Side-chain swaps in an antibody Fv against ribosomal protein bL17

The binder covered a mostly helical patch of large ribosomal subunit protein bL17, where nonpolar side chains lay among charged and polar ones beside a short loop. Every structure and binding effect described here was computed, not measured.

Target sequence: MPGTRKLGRDTAHRTAMLRGMVTFLLENGKIETTVTRAKEVRSLTEKLITLAQENNLHNQRMALSFITKEDVTHKLFSEIAPKYADRKGGYTRITKIGPRRGDAAEMAIIELI

Starting Fv: VH: DVQLQESGPSLVKPSQTLSLTCSVTGDSIDDKVWSWIRKFPGNRLEYMGFVFIPGIQDYNPSLKSRISITRDTSKNQYYLDLNSVTTEDTATYYCANNNLKYWGQGTLVTVSA VL: DIVLTQSPATLSVTPGNSVSLSCRASQSVLNQLHWYQQKSHESPRLLIKYASTLMSGIPSRFSGSGSGTDFTLSINSVETEDFGMYFCQQDASDPITFGGGTKLEIK

Here is the predicted structure of the unmutated complex.
């Protein structure tokens, strides 16, 4: 793709981190992280939950291209997404829990509602 | 009500790049999947591919070396670029949403010297 | 690629009569087979999703049946507004593919 050369290694590492965190949130229902990362994870997680509102093989393959565990993808479609059938977004909650001791990073818990 | 509208040139010369824009109103493109489909003379339909959140896009294998589908959420638009066109790429091009319920009006693109 | 073969290619019918349009898949698509109507100078219109689910706003004279590889779109008591092209589409396997279409025309 033209114009993406500069995004190589750092973008791939960041993408891998976000994929892992989204997969973990879907698997475990909550994750503790920085406020900044929680907001990014929220954005991606909610888009995947919206995708999963229509349960078909095409959408499952799309989700699996991002979610790193096949059983978590199945859980997304069979258990998680149906809980939110009557909602348009707002599937997660971020709760700020204050600065971390070491580096004072603003920390939060993001969880599936 | 979601509305989609294709725009771009109606005539493209062989070997050039066909570039089309889909403008979406009534919904944000940010959290949903957006597709391109074309209809050849003789009524044959071909699914070209889709774009979703960053890192999730895919293309028909028949086009994979020549096609790019991208988006600009700030303009609420997504795009088709088809490189190295031939007269066989003459078709009516449609943009559509994921479940192919909402379609644009279509734009005829003729590839001719 | 999954090939969807529609038959007949053209179907001539007198308004008031009923018709059935066939779509056969080269391998199982489960129930992930969808039906569209396209009239002249219009965009495709989704009629039926998942083989048999009638979309909101579509007249009840349309119905769909089948699973696996053999699917049928039925139109009970065809009206003049029903003439046009009908396509089936599958999304069970990538890439998404469409059938070649059946032209429904007045006899």
């Amino acid at each position: 793709m033209p114009g993406t050369r500069k995004l190589g290694r750092d973008t791939a590492h960041r993408t891998a981190m976000l994929r892992g965190m989204v997969t973990f949130l879907l698997e475990n229902g909550k994750i503790e992280t920085t406020v900044t990362r929680a907001k990014e994870v929220r954005s991606l997680t909610e888009k995947l939950i919206t995708l999963a509102q229509e349960n078909n093989l095409h959408n499952q393959r799309m989700a699996l291209s991002f979610i790193t565990k096949e059983d978590v993808t199945h859980k997304l479609f069979s258990e998680i997404a149906p809980k939110y059938a009557d909602r348009k977004g707002g599937y997660t909650r971020i709760t700020k829990i204050g600065p971390r001791r070491g580096d004072a990073a603003e920390m939060a818990i993001i969880e599936l509602i | 009500d979601v509305q989609l509208q294709e725009s771009g040139p109606s005539l493209v010369k062989p070997s050039q790049t066909l570039s089309l824009t889909c403008s979406v109103t009534g919904d944000s493109i940010d959290d949903k999947v957006w597709s391109w489909i074309r209809k050849f003379p003789g009524n044959r339909l071909e699914y070209m591919g889709f774009v979703f959140i960053p890192g999730i896009q895919d293309y028909n294998p028949s086009l994979k070396s020549r096609i790019s589908i991208t988006r600009d959420t700030s303009k609420n638009q997504y795009y088709l670029d088809l490189n190295s066109v031939t007269t066989e790429d003459t078709a009516t091009y449609y943009c559509a949403n994921n479940n192919l319920k909402y379609w644009g009006q279509g734009t005829l693109v003729t590839v001719s010297a | 690629d999954i090939v969807l073969t529609q038959s007949p290619a053209t179907l001539s019918v007198t308004p008031g009569n009923s018709v059935s349009l066939s779509c056969r898949a080269s391998q199982s698509v489960l129930n992930q087979l969808h039906w569209y109507q396209q009239k002249s100078h219009e965009s495709p219109r989704l009629l039926i999703k998942y083989a048999s689910t009638l979309m909101s706003g579509i007249p009840s004279r349309f119905s769909g049946s089948g699973s696996g590889t053999d699917f049928t779109l039925s139109i009970n008591s065809v009206e003049t507004e029903d003439f046009g092209m009908y396509f089936c589409q599958q999304d069970a396997s990538d890439p998404i593919t469409f059938g070649g279409g059946t032209k429904l025309e007045i006899k």

HC and LC denote the binder's heavy and light chains, numbered sequentially rather than by an antibody scheme. At the start, HC lay mainly over target Leu44, Lys47, Leu51, Met62 and Phe66, while LC met target Glu54, Asn56, Leu57 and Arg61. Both chains touched target His58. Each candidate was made from the incumbent, the best design so far, and compared with it.

Applied to the starting binder, LC p.Gln32Tyr was predicted to be highly detrimental to binding. In CDR-L1, the glutamine had rested against target Asn56 and Leu57 and hydrogen-bonded to the Leu57 backbone. The tyrosine candidate could not be placed reliably on the target, perhaps because a rigid ring could not reproduce that fit.

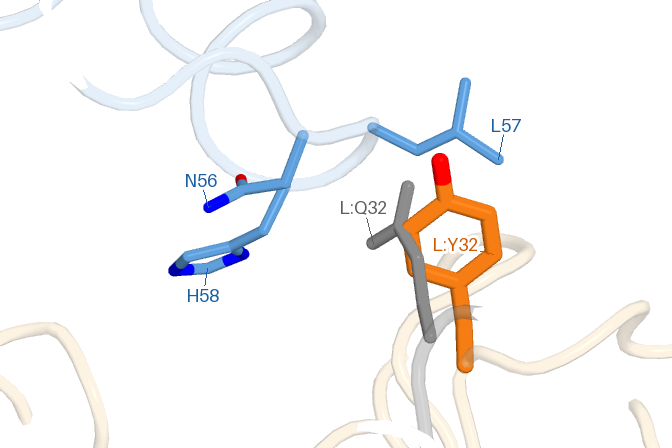
LC p.Gln32Tyr is shown with the old side chain in gray, the new one in orange, and target Asn56, Leu57 and His58 in blue. In every panel, a dashed line is a polar contact in that particular model; the text counts only contacts that most of the models share.

LC p.Gln32Asn rendered the binder far less potent in the prediction, with no dependable binding pose. Asparagine kept the amide but was one methylene shorter, which suggested that reaching the backbone of target Leu57 took length as well as a polar tip.

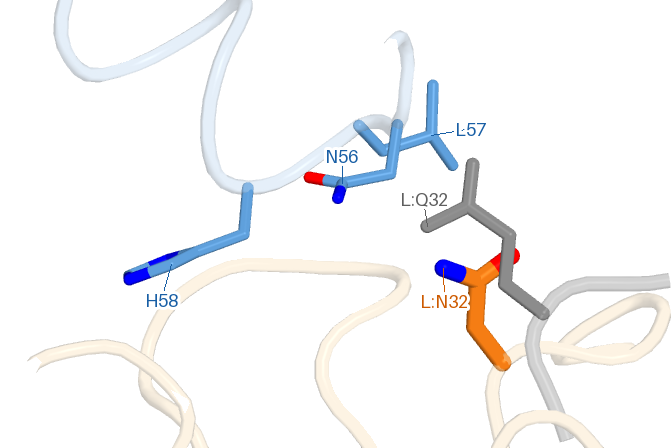
LC p.Gln32Asn is shown beside target Asn56, Leu57 and His58.

The HC p.Ile53Val candidate was expected to bind much more weakly than the incumbent. This CDR-H2 isoleucine had leaned on target Leu44 and Lys47, whereas the valine candidate's placement was uncertain. Even a conservative swap, removing a single carbon, may have left too little nonpolar surface there.

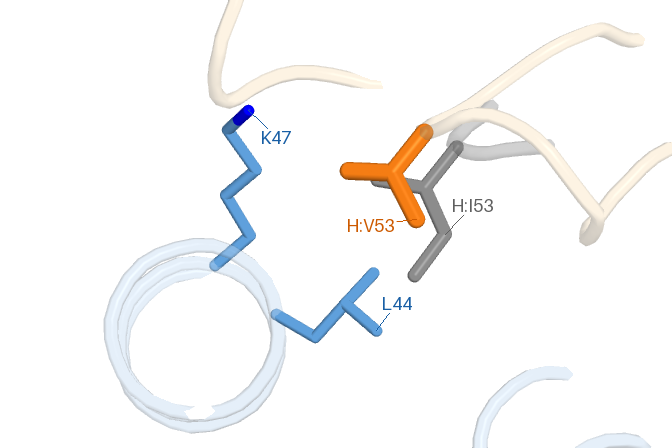
HC p.Ile53Val is shown with target Leu44 and Lys47.

Carrying HC p.Ile53Asp, the binder formed a modelled interaction far weaker than the incumbent's. An aspartate might in principle have paired with target Lys47, but no convincing pose emerged. Together with the valine result, this suggested that the site favored isoleucine's hydrophobic bulk against the lysine's hydrocarbon stem.

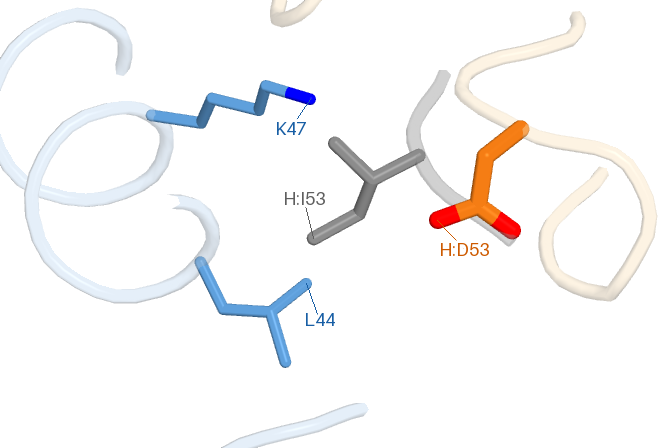
HC p.Ile53Asp is laid onto the incumbent's pose near target Leu44 and Lys47.

Due to LC p.Asp94Ser, the predicted interaction was severely undermined. The CDR-L3 aspartate had both lain against target Arg61 and formed a salt bridge with it. Serine offered neither the charge nor extra bulk to compensate, a plausible reason why this candidate's position on the target was unresolved.

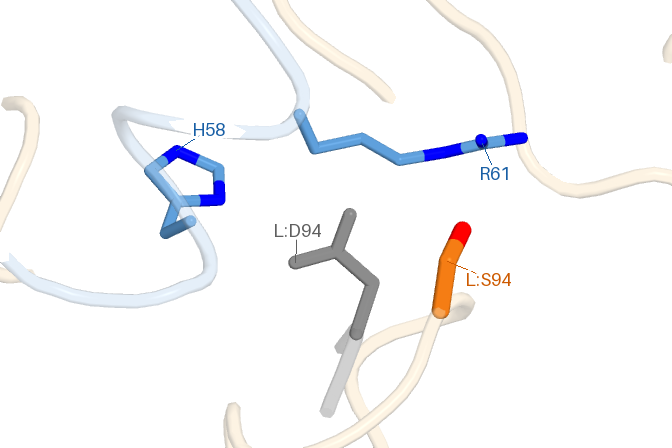
LC p.Asp94Ser is shown beside target His58 and Arg61.

Introducing LC p.Gln32Glu + LC p.Asp94Leu decreased the binder's computed affinity. Glutamate, close to glutamine in shape, preserved the contacts with target Asn56 and Leu57, including the backbone hydrogen bond. Leucine still touched target Arg61 but could not form the salt bridge. That loss may have contributed, although the swaps were not tested separately.

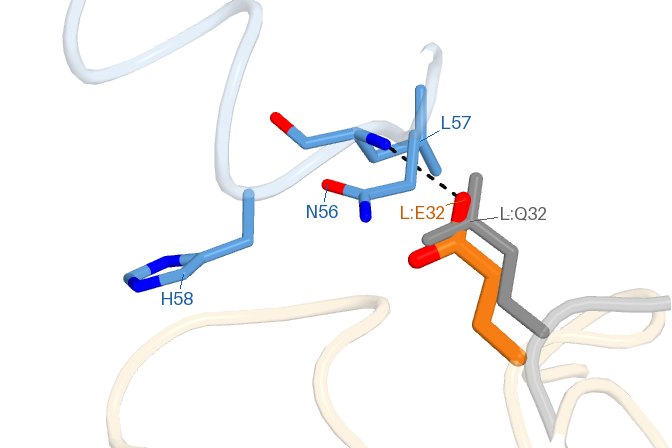
LC p.Gln32Glu is shown with target Asn56, Leu57 and His58.

Applied to the incumbent, HC p.Asp31Asn was predicted to be very harmful to binding. The CDR-H1 aspartate had sat against target Lys47, and its neutral counterpart gave no trustworthy pose. Since the two are nearly the same size, negative charge near the lysine probably mattered, even though the salt bridge itself came from neighboring HC Asp30.

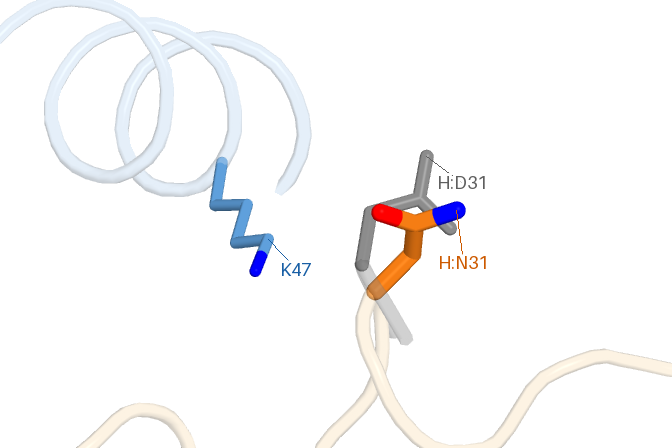
HC p.Asp31Asn is shown next to target Lys47.

LC p.Tyr50Arg left the modelled binder much less potent. In CDR-L2, the tyrosine had hydrogen-bonded to target Glu54 and Asn56 while lying against the latter. Arginine could have complemented the glutamate's charge, yet the complex became uncertain, suggesting that the ring and hydroxyl suited this loop better than a flexible cation did.

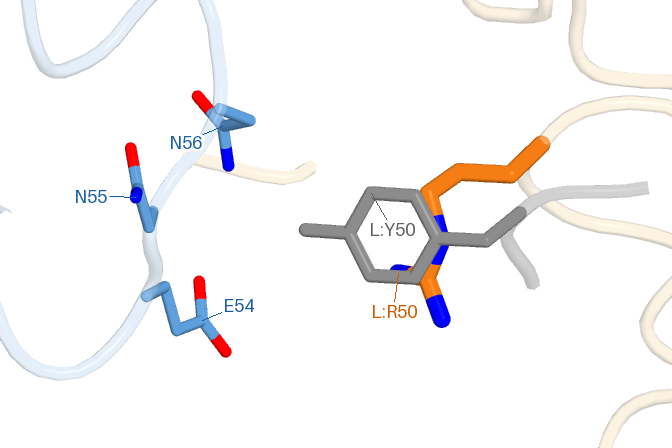
LC p.Tyr50Arg is shown with target Glu54, Asn55 and Asn56.

The HC p.Ile56Glu candidate was expected to show far weaker binding than the incumbent. The CDR-H2 isoleucine had made a hydrophobic contact with target Phe66, and the glutamate candidate lacked a reliable placement. Stripping water from a carboxylate to set it against a phenyl ring was probably too costly.

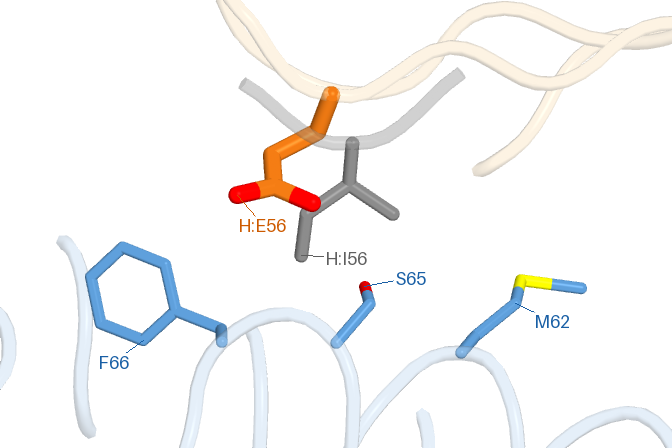
HC p.Ile56Glu is laid onto the incumbent's pose near target Met62, Ser65 and Phe66.

Carrying HC p.Lys101Ser, the binder formed a predicted interaction stronger than the incumbent's. Neither residue at this CDR-H3 position touched the target consistently, so direct contacts did not explain the gain. Removing a positive charge may have eased the approach to a basic protein. This candidate replaced the starting design as the incumbent.

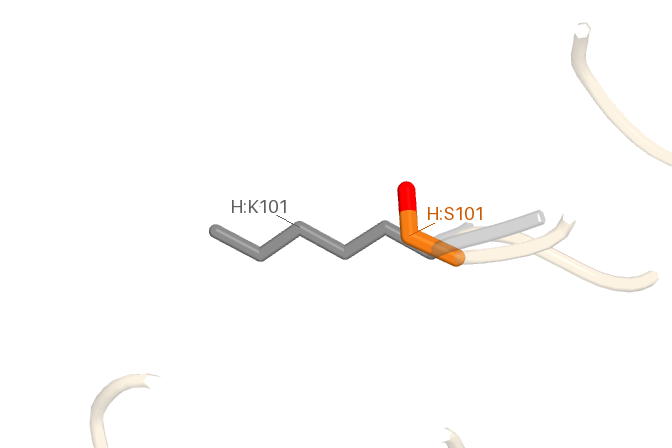
HC p.Lys101Ser is shown with no target residue close enough to be drawn.

Due to HC p.Phe52Tyr, the computed interaction was badly weakened. The CDR-H2 phenylalanine had nestled against target Lys47 and Leu51, while the tyrosine candidate could not be positioned with confidence. The added hydroxyl may have lacked room or a hydrogen-bonding partner in that largely nonpolar spot.

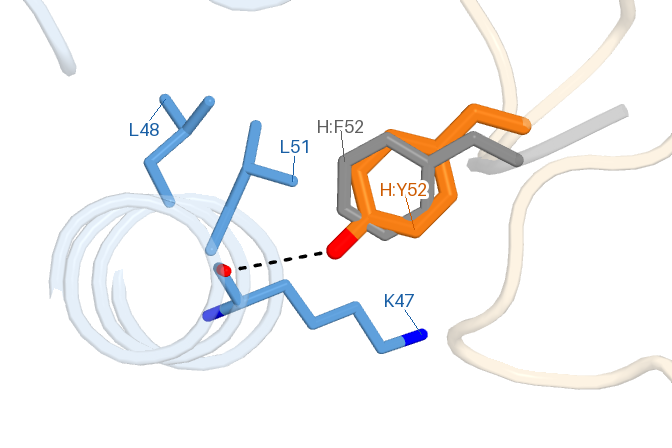
HC p.Phe52Tyr is shown beside target Lys47, Leu48 and Leu51.

Introducing HC p.Asn99Gln left the predicted affinity essentially unchanged. The CDR-H3 asparagine had only grazed target Glu54, and the longer glutamine hydrogen-bonded to it. A salt bridge from LC Lys49 to the same glutamate, present at the start but absent in the incumbent, also returned. Such polar contacts may only have repaid the cost of displacing water, and the swap was not kept.

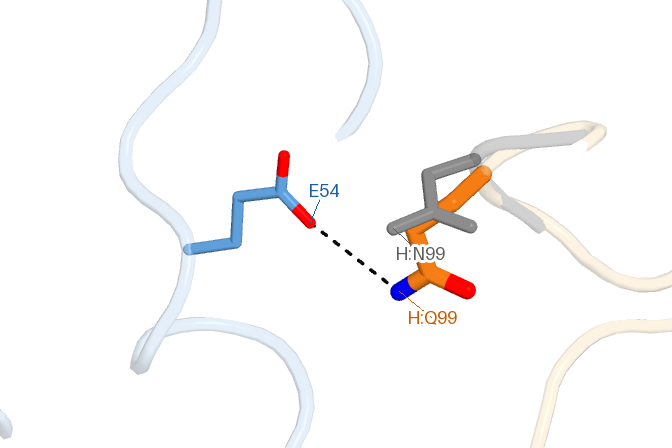
HC p.Asn99Gln is shown next to target Glu54.

Applied together, HC p.Phe52Tyr + LC p.Ser93Trp were predicted to be highly detrimental to binding. The CDR-L3 serine had merely brushed target Arg61, and the new complex was too uncertain to show what tryptophan did. The tyrosine had already fared very poorly alone, so this result showed only that tryptophan did not rescue it.

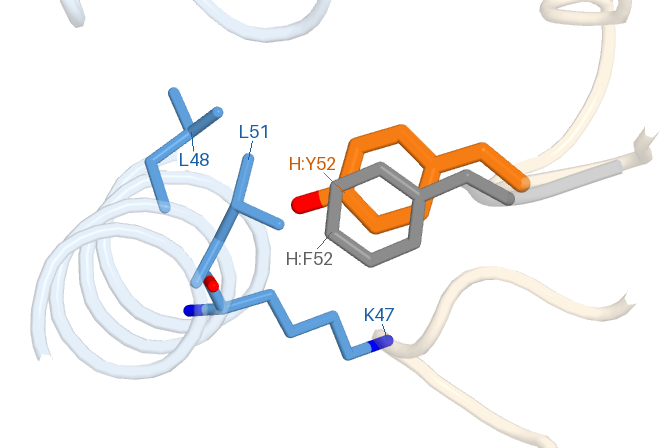
HC p.Phe52Tyr is laid onto the incumbent's pose near target Lys47, Leu48 and Leu51.

HC p.Asp31Tyr rendered the binder far less potent as modelled. A large neutral ring replaced the small acid beside target Lys47, and no credible pose remained. Crowding was possible, but the loss of charge was what this swap shared with the earlier asparagine.

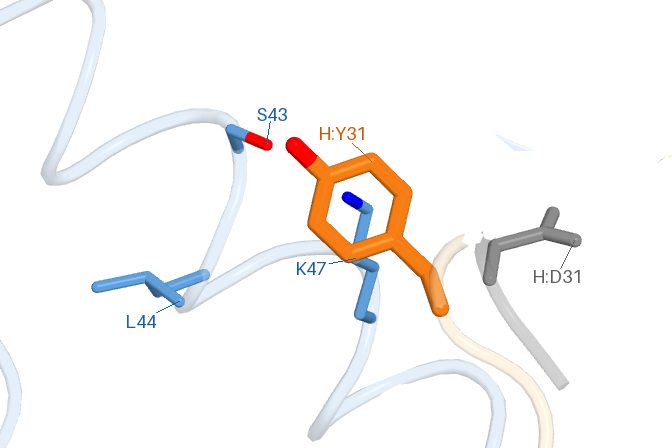
HC p.Asp31Tyr is laid onto the incumbent's pose near target Ser43, Leu44 and Lys47.

The HC p.Asp31Leu candidate was expected to bind far more weakly than the incumbent. Leucine might have taken over the contact with target Lys47 through nonpolar packing, but its placement was unreliable. An amide, an aromatic and an aliphatic side chain had now fared alike, strengthening the inference that this position needed its acid.

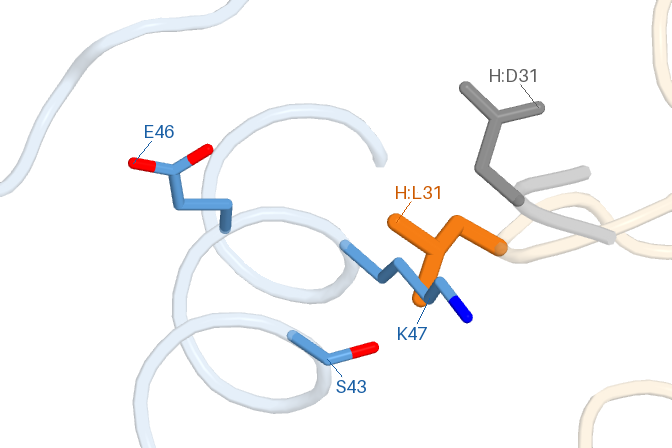
HC p.Asp31Leu is laid onto the incumbent's pose near target Ser43, Glu46 and Lys47.

Carrying LC p.Asp91Leu, the binder formed a computed interaction stronger than the incumbent's. The CDR-L3 aspartate had touched target His58 and made a backbone hydrogen bond to target Arg61. Leucine kept both contacts and also reached target Asn56. Elsewhere, LC Lys49 regained its salt bridge with target Glu54, while HC Asn98 lost a hydrogen bond to target His58. Broader packing without having to bury a charge plausibly outweighed that loss, and the swap joined HC p.Lys101Ser in the incumbent.

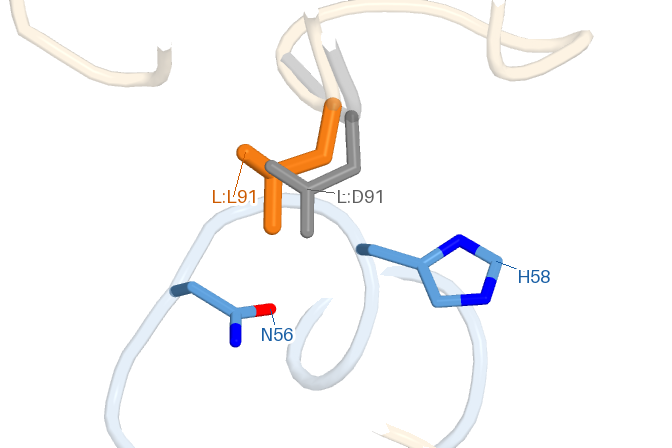
LC p.Asp91Leu is shown with target Asn56 and His58.

Due to HC p.Phe52Ala + LC p.Ile96Thr, the predicted interaction was greatly undermined, leaving no well-defined pose. Alanine removed the ring that had met target Lys47 and Leu51, while threonine put a smaller, more polar group where the CDR-L3 isoleucine had met target His58. Both swaps gave up hydrophobic surface, and their shares of the damage could not be separated.

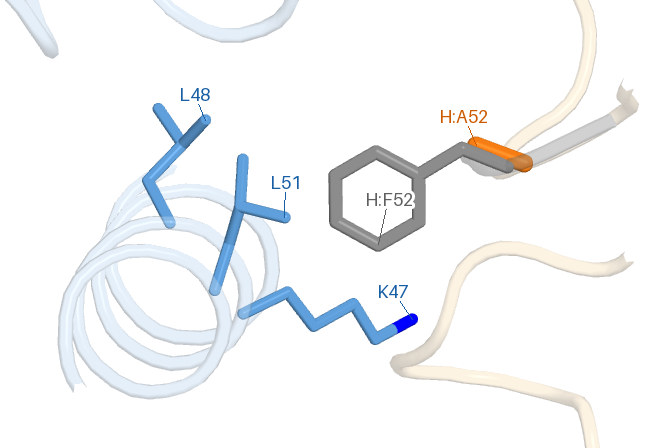
HC p.Phe52Ala is laid onto the incumbent's pose near target Lys47, Leu48 and Leu51.

Introducing LC p.Ser93Phe + LC p.Asp94Trp increased the binder's predicted affinity. Phenylalanine, like the serine before it, only skimmed target Arg61. Tryptophan gave up the salt bridge but lay against target His58 as well as Arg61, while LC Leu91 lost its backbone hydrogen bond to that arginine. A broad indole can pack well with histidine and arginine, so it may have compensated for the missing charge as serine and leucine had not in the starting background. Neither swap was tested alone, so the credit belonged to the pair, and both were kept.

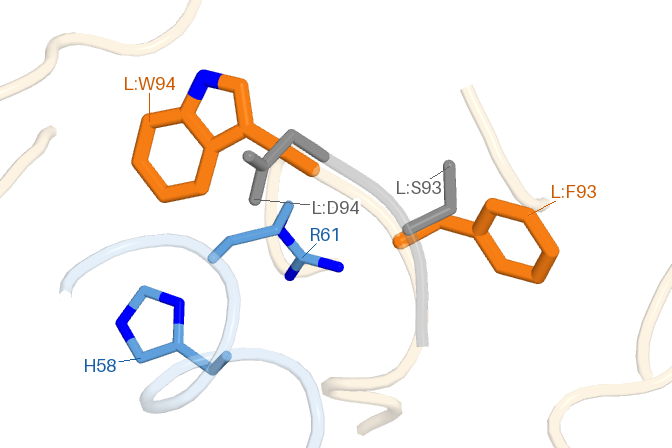
LC p.Ser93Phe + LC p.Asp94Trp are shown with target His58 and Arg61.

The best design overall therefore carried HC p.Lys101Ser + LC p.Asp91Leu + LC p.Ser93Phe + LC p.Asp94Trp. It was predicted to bind far better than the starting Fv, with a confidently modelled interface.

Final Fv: VH: DVQLQESGPSLVKPSQTLSLTCSVTGDSIDDKVWSWIRKFPGNRLEYMGFVFIPGIQDYNPSLKSRISITRDTSKNQYYLDLNSVTTEDTATYYCANNNLSYWGQGTLVTVSA VL: DIVLTQSPATLSVTPGNSVSLSCRASQSVLNQLHWYQQKSHESPRLLIKYASTLMSGIPSRFSGSGSGTDFTLSINSVETEDFGMYFCQQLAFWPITFGGGTKLEIK

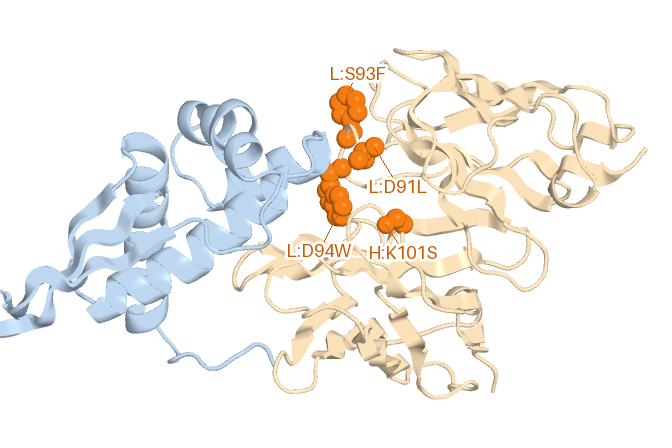
The whole final complex is shown with the target in pale blue, the binder in pale orange, and side chains that differ from the start as orange spheres.

Around target Lys47, the predictions favored acids alongside closely fitted nonpolar groups: aspartate at HC 31 next to the salt-bridging HC Asp30, phenylalanine at HC 52 and isoleucine at HC 53. They also favored hydrophobic HC Ile56 against target Met62 and Phe66. Along target Glu54 to Leu57, they preferred hydrogen-bonding side chains of particular shape and reach, namely LC Tyr50 and LC Gln32. HC Asp30, Val33, Phe50 and Asn98 and LC Lys49 and Ala92 made contacts but were never varied, so their tolerance remained unknown.

The room for improvement lay mainly in CDR-L3, near target His58 and Arg61. There the predictions favored nonpolar bulk over acids, with leucine at LC 91 and tryptophan at LC 94 accompanied by phenylalanine at LC 93. Away from direct contact, they preferred serine to lysine at HC 101. They argued against neutralizing HC 31, trimming or adding polarity to the CDR-H2 hydrophobic residues, resizing LC 32, placing a small neutral residue at LC 94, and trading a well-fitted side chain for a charged one merely because the target offered an opposite charge nearby.